# Mutating an antibody Fv against quinol monooxygenase YgiN

Target, quinol monooxygenase YgiN from Pseudomonadota: MILVTGSILARADCFDEVLRSCIEHVERSRQEPGCISHDVHVDCQNPMRLFFFEQWADEAALRTHFAVEGSKAFVKSLKGRIVETSGTKIYRTEEIAR

Starting Fv, numbered sequentially along each chain: VH: QVHLVQSGAEVKEPGSSVTVSCKASGGFFFMLGFSWVRQAPGQGLEWMGGIVPFLGFGTSAQRFQGRVTFTADESTTTVYMDLSSLRSDDTAVYYCARDYGDGIPFLARGEPSQEDSWGQGTLVTVSS VL: EIVMTQSPATLSLSSGERATLSCRASRSVGKELAWYQQKPGQAPRLLIYDASKRATGFSARFAGSGSGTEFTLTISSLQSEDSAIYYCQQRGRDSSQTFGQGTKVEIK

Co-folded model of the target and the binder:
Amino acid sequence: MILVTGSILARADCFDEVLRSCIEHVERSRQEPGCISHDVHVDCQNPMRLFFFEQWADEAALRTHFAVEGSKAFVKSLKGRIVETSGTKIYRTEEIAR
Amino acid sequence: QVHLVQSGAEVKEPGSSVTVSCKASGGFFFMLGFSWVRQAPGQGLEWMGGIVPFLGFGTSAQRFQGRVTFTADESTTTVYMDLSSLRSDDTAVYYCARDYGDGIPFLARGEPSQEDSWGQGTLVTVSS
Amino acid sequence: EIVMTQSPATLSLSSGERATLSCRASRSVGKELAWYQQKPGQAPRLLIYDASKRATGFSARFAGSGSGTEFTLTISSLQSEDSAIYYCQQRGRDSSQTFGQGTKVEIK
């Protein structure tokens, strides 16, 4: 399983537009083959910060996700609206059974 | 770790064109940004421009606009620099380098770190 | 375009001395400045990023400082392997990038 995290700090004057674009991106991505989960969260300690948490079946599903036109359009829509980003962190993971 | 391997040296006639390839291995190619930098013999470094493959566009330095094109092929994880209308002062070593996007969101930035990768360089000689 | 000016052009010092290299930008670049080391016949290597953060594989003898328009690279105790050309680069707010002309560091 592949775990992906990332955050963006949105400009305050366009936060609502950025949030809407993030939600549209998350909802579209959940329909993609191999997407286990794709979520966006507001940072409770910095409400202009949006945090992404994603789980993908394998690397191939994630590579296909990056190539989807909707994903490219989402990233392009953020130009000029973001103060900073953590970048994308990608981990090979396995859930520890309980 | 990303490794960059460039195409071999070339000798070109004035007025012709050259394509330098840069194959990336390691990492997610679509997540990488790439810069092209050249160095004429005995001279300093000159930034030519770069490309972000998954955005499908790049930037060129104004000095090279109209003469340089950057492209990417995800299937071969290779970026290309095409320079046209060659002249003798284009004789240089051409480097590709991994670039952690300047204000381009969601580029695959590892730690903005010490692990920048440079290709080995490609000597292009334009005969005079 | 942002012009980067380095000084001195050549710095000739004895082993163990402190080297101070200067880089000036024609406009403020904030902290968006990198330093590179290039040895003969080799590709450049990233040495300093974000003006003051040292790249992996470089000793603490290398230190970057500055912000805005004036930046300094200091090598606290020169060693023979530090003989190289050092370039500053702005990775600037205009999506353009420019290099300084370089400072050659030589060991006497």

All structures and binding effects here are model predictions, so experiments might show something different.

## The heavy-chain loops

Does heavy-chain F28S weaken or strengthen the binder's association with the target?

Prediction: It weakens it. The mutation replaces an aromatic ring in CDR-H1 with a small polar side chain. Neither version can be placed reliably on the target, so contacts cannot explain the loss. The starting design remains the reference, the best design so far, on which each new trial builds.

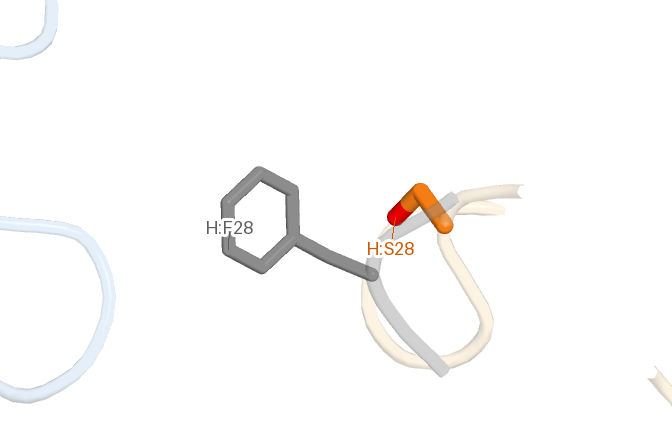
Heavy-chain F28S, with the old side chain in gray and the new one in orange; target residues, blue in other close-ups, are too distant to be drawn. Only one of the repeated predictions is pictured each time, with dashes for its possible hydrogen bonds; the text follows the consensus of the predictions, so the two can differ.

Would heavy-chain I104L make this a better or a worse binder?

Prediction: Neither; it stays comparable. This CDR-H3 mutation moves a branch point while preserving size and hydrophobicity. The binding mode is still uncertain, and Ile104 stays.

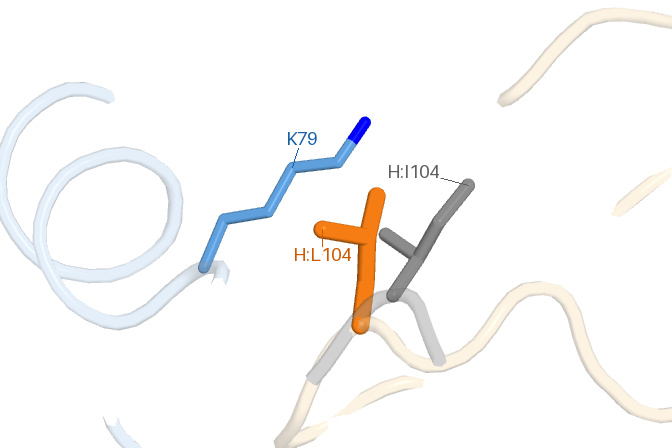
Heavy-chain I104L, with target Lys79.

How would binding shift if the binder took on heavy-chain F57E?

Prediction: It would probably strengthen. A credible binding mode now emerges, in which Glu57 of CDR-H2 forms a salt bridge with target Lys79. A carboxylate plausibly suits this positively charged neighbor better than a phenyl ring does. The mutation is carried forward.

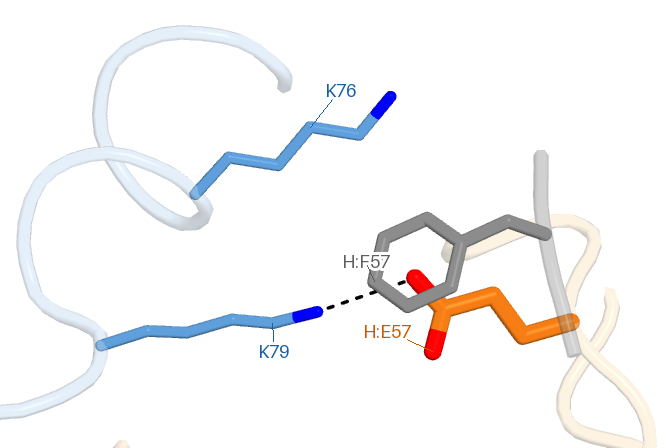
Heavy-chain F57E, with target Lys76 and Lys79.

Does heavy-chain F106Y compromise binding relative to the reference?

Prediction: No, it roughly matches it. In CDR-H3, Phe106 rests against target Ile8, Phe52, Phe74 and Leu78, with backbone hydrogen bonding to Thr88. Tyrosine keeps most of this but loses Phe52 and the backbone-to-backbone bond. Elsewhere, CDR-H1 contacts rearrange and heavy-chain Leu55 reaches target Lys72. The hydroxyl seems tolerated without adding anything, and Phe106 stays.

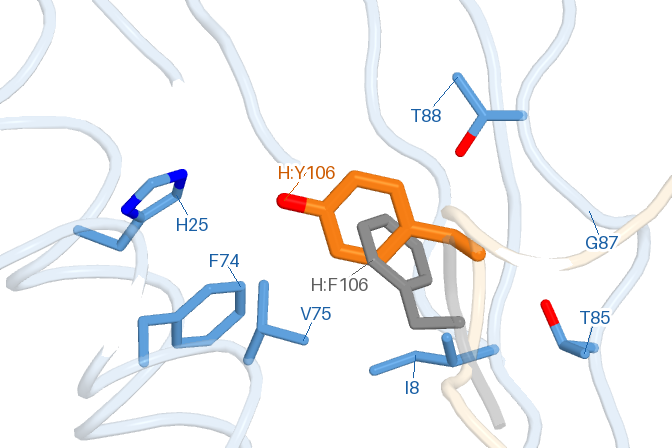
Heavy-chain F106Y, with target residues including Ile8, Phe74, Val75 and Thr88.

## Around target Phe66 and Val75

Do heavy-chain F54S and G110L together weaken or strengthen the association?

Prediction: They weaken it. Phe54 of CDR-H2 lies against target Lys72 and Val75, while Gly110 of CDR-H3 has no lasting target contact. The variant no longer docks convincingly. Serine may leave a nonpolar patch uncovered, or leucine may restrict a loop that needs glycine's flexibility. Neither mutation is kept.

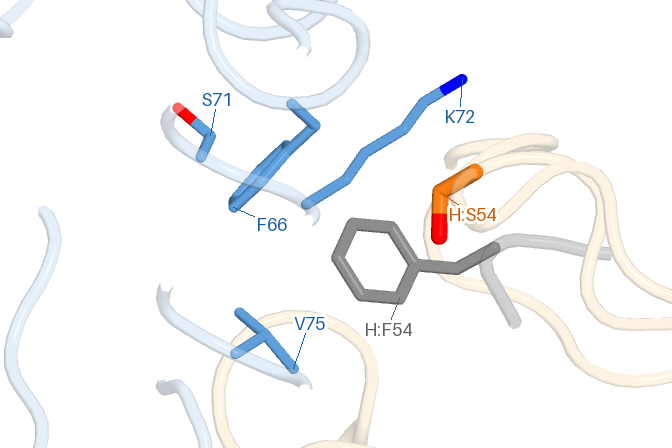
Heavy-chain F54S, with target Phe66, Ser71, Lys72 and Val75.

Would heavy-chain F30R with E111V give a better or a worse binder?

Prediction: A much worse binder. In the reference, Phe30 of CDR-H1 contacts target Phe66, and Glu111 of CDR-H3 has no steady partner on the target. The variant's placement is unreliable. Arginine may be a poor replacement at a hydrophobic contact, and both mutations make the binder more positive, but their effects cannot be separated. Both are dropped.

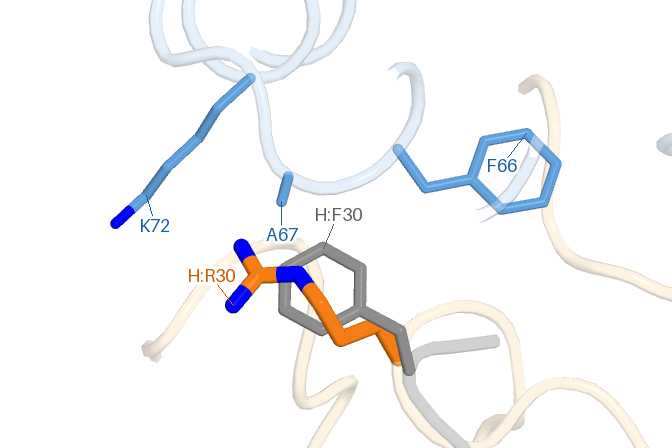
Heavy-chain F30R, with target Phe66, Ala67 and Lys72.

How would binding shift with heavy-chain F30D and F54M?

Prediction: It would probably strengthen. Asp30 retains the contact with target Phe66 and adds Ala67. Met54 retains target Lys72 and Val75 and also reaches Phe66. Flexible, nonpolar methionine may follow this helical surface better than a rigid ring, although the gain cannot be assigned to either mutation. Both enter the reference.

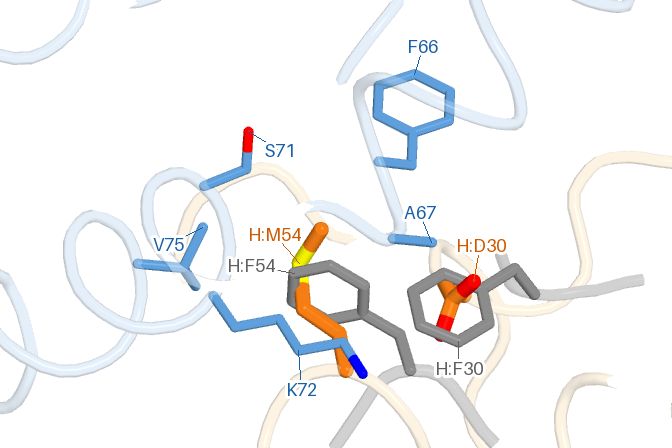
Heavy-chain F54M and F30D, with target Phe66, Ala67, Ser71, Lys72 and Val75.

Do heavy-chain D30L and I104L compromise binding relative to the reference?

Prediction: No, they improve it. Leu30 meets the same target residues as aspartate, Phe66 and Ala67, while position 104 trades a glancing contact with target Thr85 for one with Val75. The binder also shifts. Heavy-chain Leu107 gains target Leu78 and Ile82, and heavy-chain Ala108 gains Ile82. Meanwhile heavy-chain Pro105 leaves target Leu78, and heavy-chain Phe106 leaves target Ile8 and Phe52.

Since I104L alone is neutral in the starting design, the likelier cause is replacing a charge with leucine against a nonpolar patch, though the background has changed since then. Both mutations are carried forward.

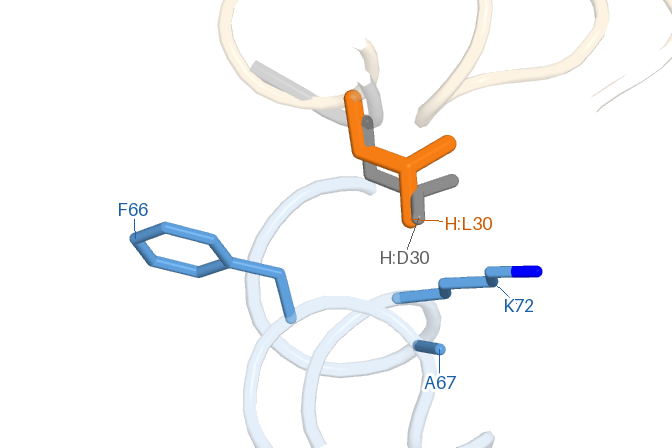
Heavy-chain D30L, with target Phe66, Ala67 and Lys72.

Does heavy-chain M31L weaken or strengthen the association?

Prediction: It strengthens it. Methionine and leucine at this CDR-H1 position both touch target Phe66 and Thr88. Elsewhere, heavy-chain Phe106 gains target Val75, and heavy-chain Glu111 loses a contact with target Ser86. The shorter, branched leucine may fit the same space more neatly, with less flexibility to give up on binding. It joins the reference.

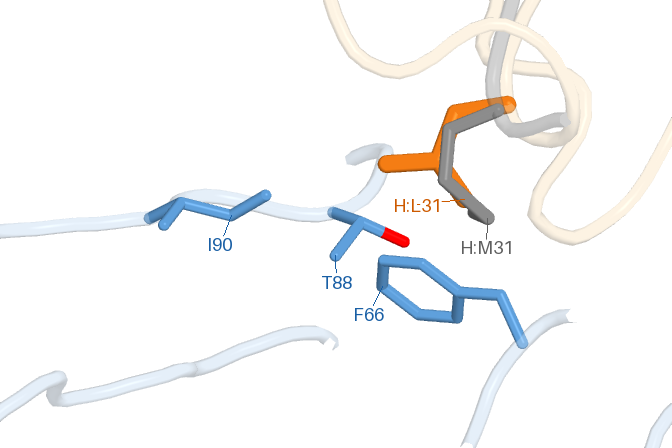
Heavy-chain M31L, with target Phe66, Thr88 and Ile90.

## CDR-H3 and the neighboring loops

Would heavy-chain P105H with light-chain R91Y give a better or a worse binder?

Prediction: A worse binder. Pro105 sits against target Leu78 in the current reference, whereas histidine meets Val75. Position 91 in CDR-L3 has no stable target contact either way. The binder shifts, bringing heavy-chain Phe106 and Arg109 onto target Thr85 and breaking the salt bridge between heavy-chain Glu74 and target Lys72. That break may contribute, but either mutation could be responsible. Neither is kept.

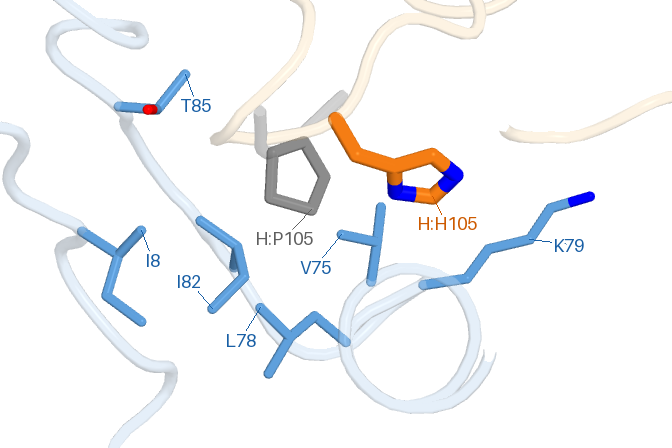
Heavy-chain P105H, with target residues including Val75, Leu78 and Thr85.

How would binding shift if the binder took on heavy-chain L30F and F106N?

Prediction: It would likely weaken sharply. Phe30 preserves leucine's contacts with target Phe66 and Ala67, but Asn106 loses target Phe74 and Val75 and finds no steady replacement. Removing the ring from that hydrophobic patch is the more evident explanation, although extra bulk at position 30 may also cost something. The reference stands.

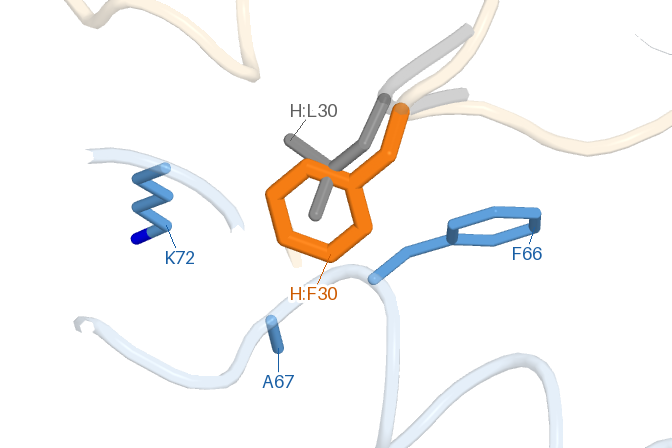
Heavy-chain L30F, with target Phe66, Ala67 and Lys72.

Does light-chain Q97P compromise binding relative to the reference?

Prediction: No, it about matches it. Neither glutamine nor proline at this CDR-L3 position engages the target consistently, which may explain the tolerance. Heavy-chain Phe106 loses target Val75 at no apparent cost. Gln97 stays.

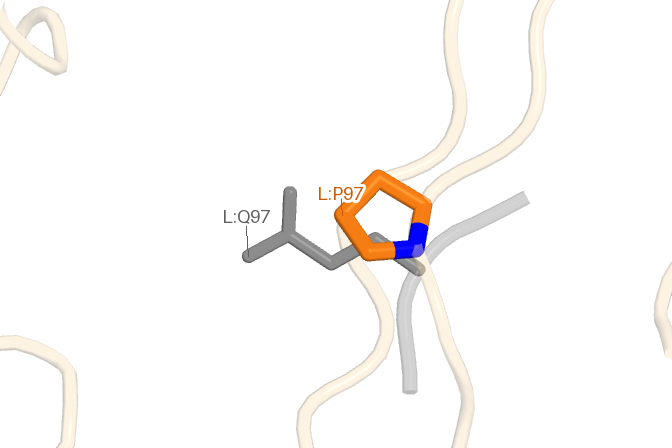
Light-chain Q97P, with no target residue near enough to be drawn.

## CDR-H1 and CDR-H3 across the target's helices and strands

Does heavy-chain L31Y weaken or strengthen the association?

Prediction: It weakens it greatly. Tyrosine touches target Phe66 and Thr88 just as leucine does, so the contacts alone do not explain the drop. A large, rigid ring with a polar tip may fit poorly between them. Leu31 is retained.

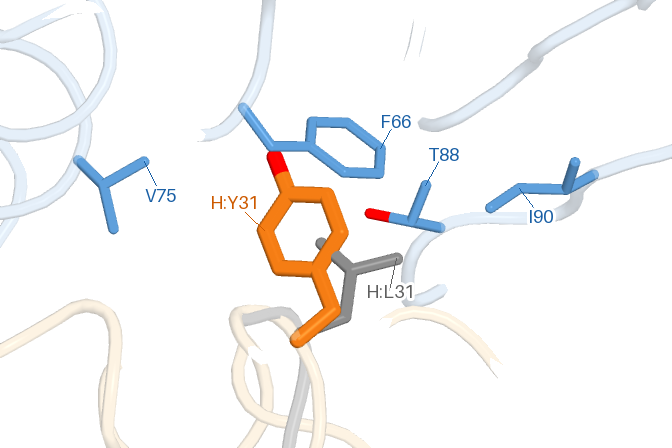
Heavy-chain L31Y, with target Phe66, Val75, Thr88 and Ile90.

Would heavy-chain G103I make this a better or a worse binder?

Prediction: Neither; it stays comparable. Gly103 in CDR-H3 has no persistent target contact, and isoleucine only grazes target Val75, which heavy-chain Phe106 lets go. The added bulk seems to bury little useful surface, and it is not kept.

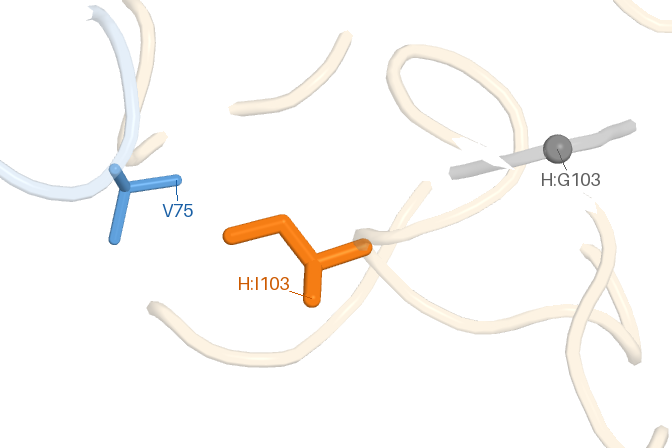
Heavy-chain G103I, with target Val75.

How would binding shift with heavy-chain L31F?

Prediction: It would likely weaken a great deal. Phenylalanine keeps target Phe66 and Thr88 and adds Ile90, while heavy-chain Pro105 gains target Ile8, so extra contacts need not mean a better fit. Because tyrosine fares badly too, the ring's size or shape is a likelier problem than the hydroxyl. Leu31 stays.

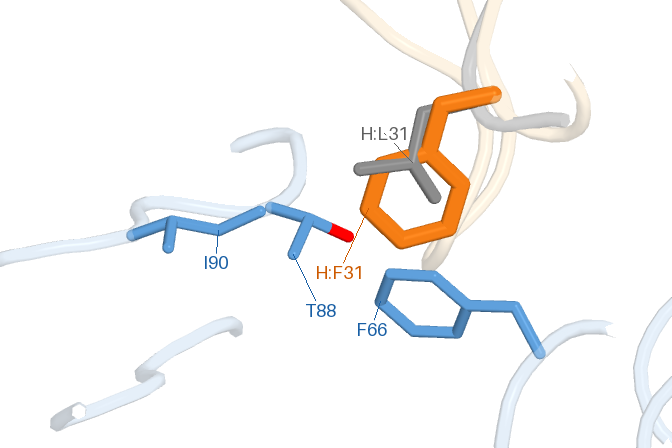
Heavy-chain L31F, with target Phe66, Thr88 and Ile90.

Does heavy-chain F28N compromise binding relative to the reference?

Prediction: Yes, severely. Phe28 nestles among target Glu59, Leu62, Arg63, Phe66 and Ile90. Asparagine reaches only Phe66, and the backbone hydrogen bond from heavy-chain Gly27 to target Arg63 disappears. A small polar side chain apparently cannot fill this site, which also fits the earlier result with serine. Phe28 is retained.

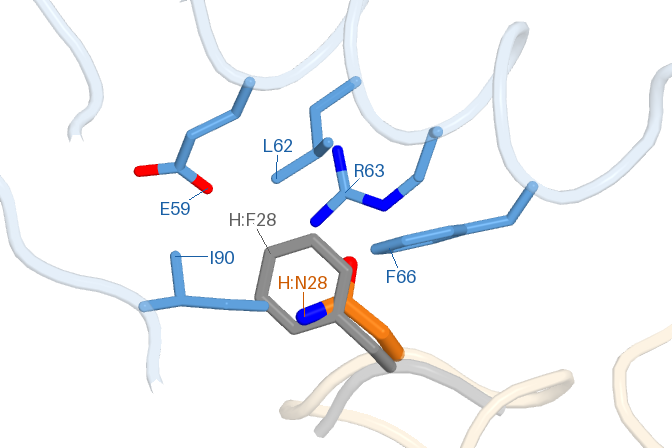
Heavy-chain F28N, with target Glu59, Leu62, Arg63, Phe66 and Ile90.

Does heavy-chain L104F weaken or strengthen the association?

Prediction: It does neither. Leu104 only brushes target Thr85 in this reference. Phenylalanine settles against target Val75, but heavy-chain Phe106 loses that same partner, so one contact may simply replace another. Leu104 stays.

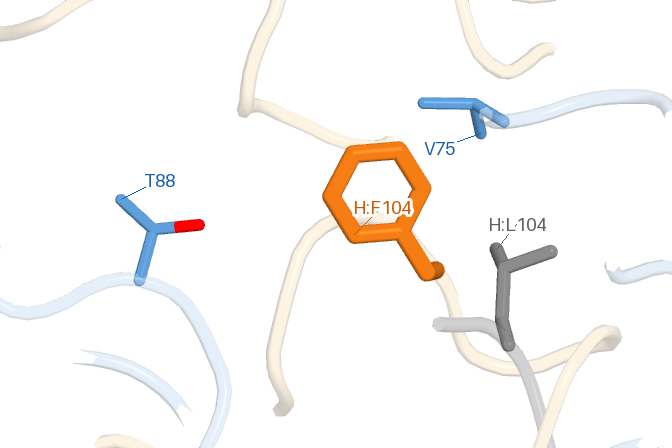
Heavy-chain L104F, with target Val75 and Thr88.

Would heavy-chain P105H with F106W give a better or a worse binder?

Prediction: Neither; it remains comparable. His105 gives up proline's contact with target Leu78 and just skims Val75. Trp106 covers target Val75, Leu78 and Thr85, where phenylalanine covers Phe74 and Val75. The binder shifts, and heavy-chain Arg109 reaches target Thr85. The larger ring may make up for the lost proline contact, but neither mutation is tested alone. The reference is unchanged.

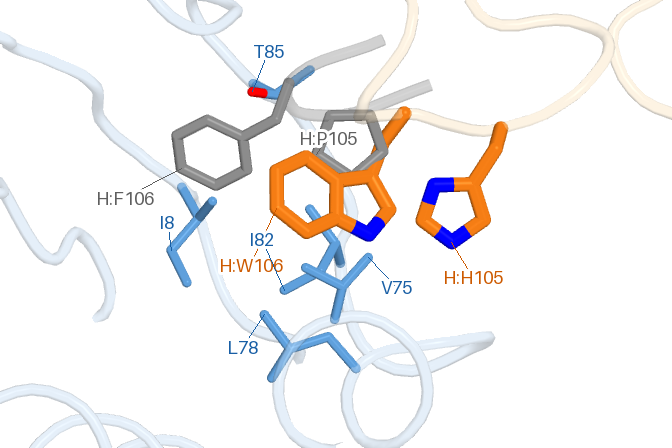
Heavy-chain F106W and P105H, with target Ile8, Val75, Leu78, Ile82 and Thr85.

## The interface as a whole

The best design overall carries heavy-chain F30L, M31L, F54M, F57E and I104L. It is predicted to bind far better than the starting design, and its interface is modelled with confidence.

Final Fv: VH: QVHLVQSGAEVKEPGSSVTVSCKASGGFFLLLGFSWVRQAPGQGLEWMGGIVPMLGEGTSAQRFQGRVTFTADESTTTVYMDLSSLRSDDTAVYYCARDYGDGLPFLARGEPSQEDSWGQGTLVTVSS VL: EIVMTQSPATLSLSSGERATLSCRASRSVGKELAWYQQKPGQAPRLLIYDASKRATGFSARFAGSGSGTEFTLTISSLQSEDSAIYYCQQRGRDSSQTFGQGTKVEIK

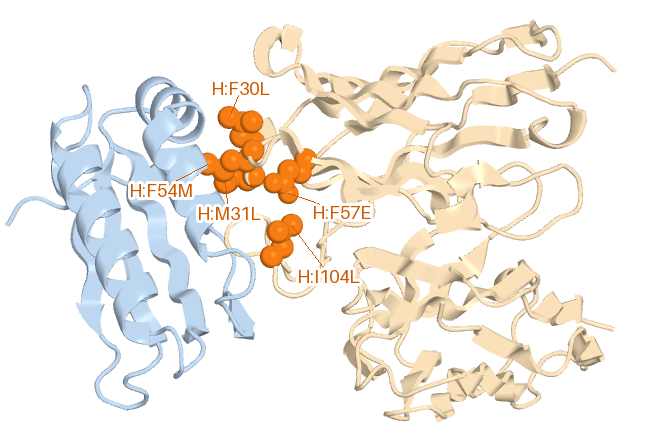
The whole final complex, with the target in pale blue, the binder in pale orange and the side chains that differ from the start as orange spheres.

The predictions favor a largely hydrophobic heavy-chain surface laid along the target's helical stretch from Glu59 to Leu78. Target Phe66 is the hub, touched by heavy-chain positions 28, 30, 31 and 54. The clearest preferences are for phenylalanine over small polar residues at 28, and for leucine over methionine or an aromatic ring at 31. Leucine at 30 and methionine at 54 are also favored, though only on the evidence of paired mutations.

Farther along, heavy-chain Leu55 covers target Val75 and Lys76, heavy-chain Pro105 meets target Leu78, and heavy-chain Phe106 lies against target Phe74 and Val75. Position 106 appears to accept other aromatic residues too.

Polar contacts flank this core: the heavy-chain Gly27 backbone bonds to target Arg63, and Glu74 of the heavy-chain framework pairs with target Lys72. Glutamate is favored over phenylalanine at heavy-chain 57, although its salt bridge to target Lys79 is not among the final contacts.

The predictions argue against small polar residues at heavy-chain 28 and aromatic rings at 31. Paired mutations also cast doubt on arginine at 30, serine at 54 and asparagine at 106, while extra hydrophobic bulk at 103 or 104 brings no predicted gain.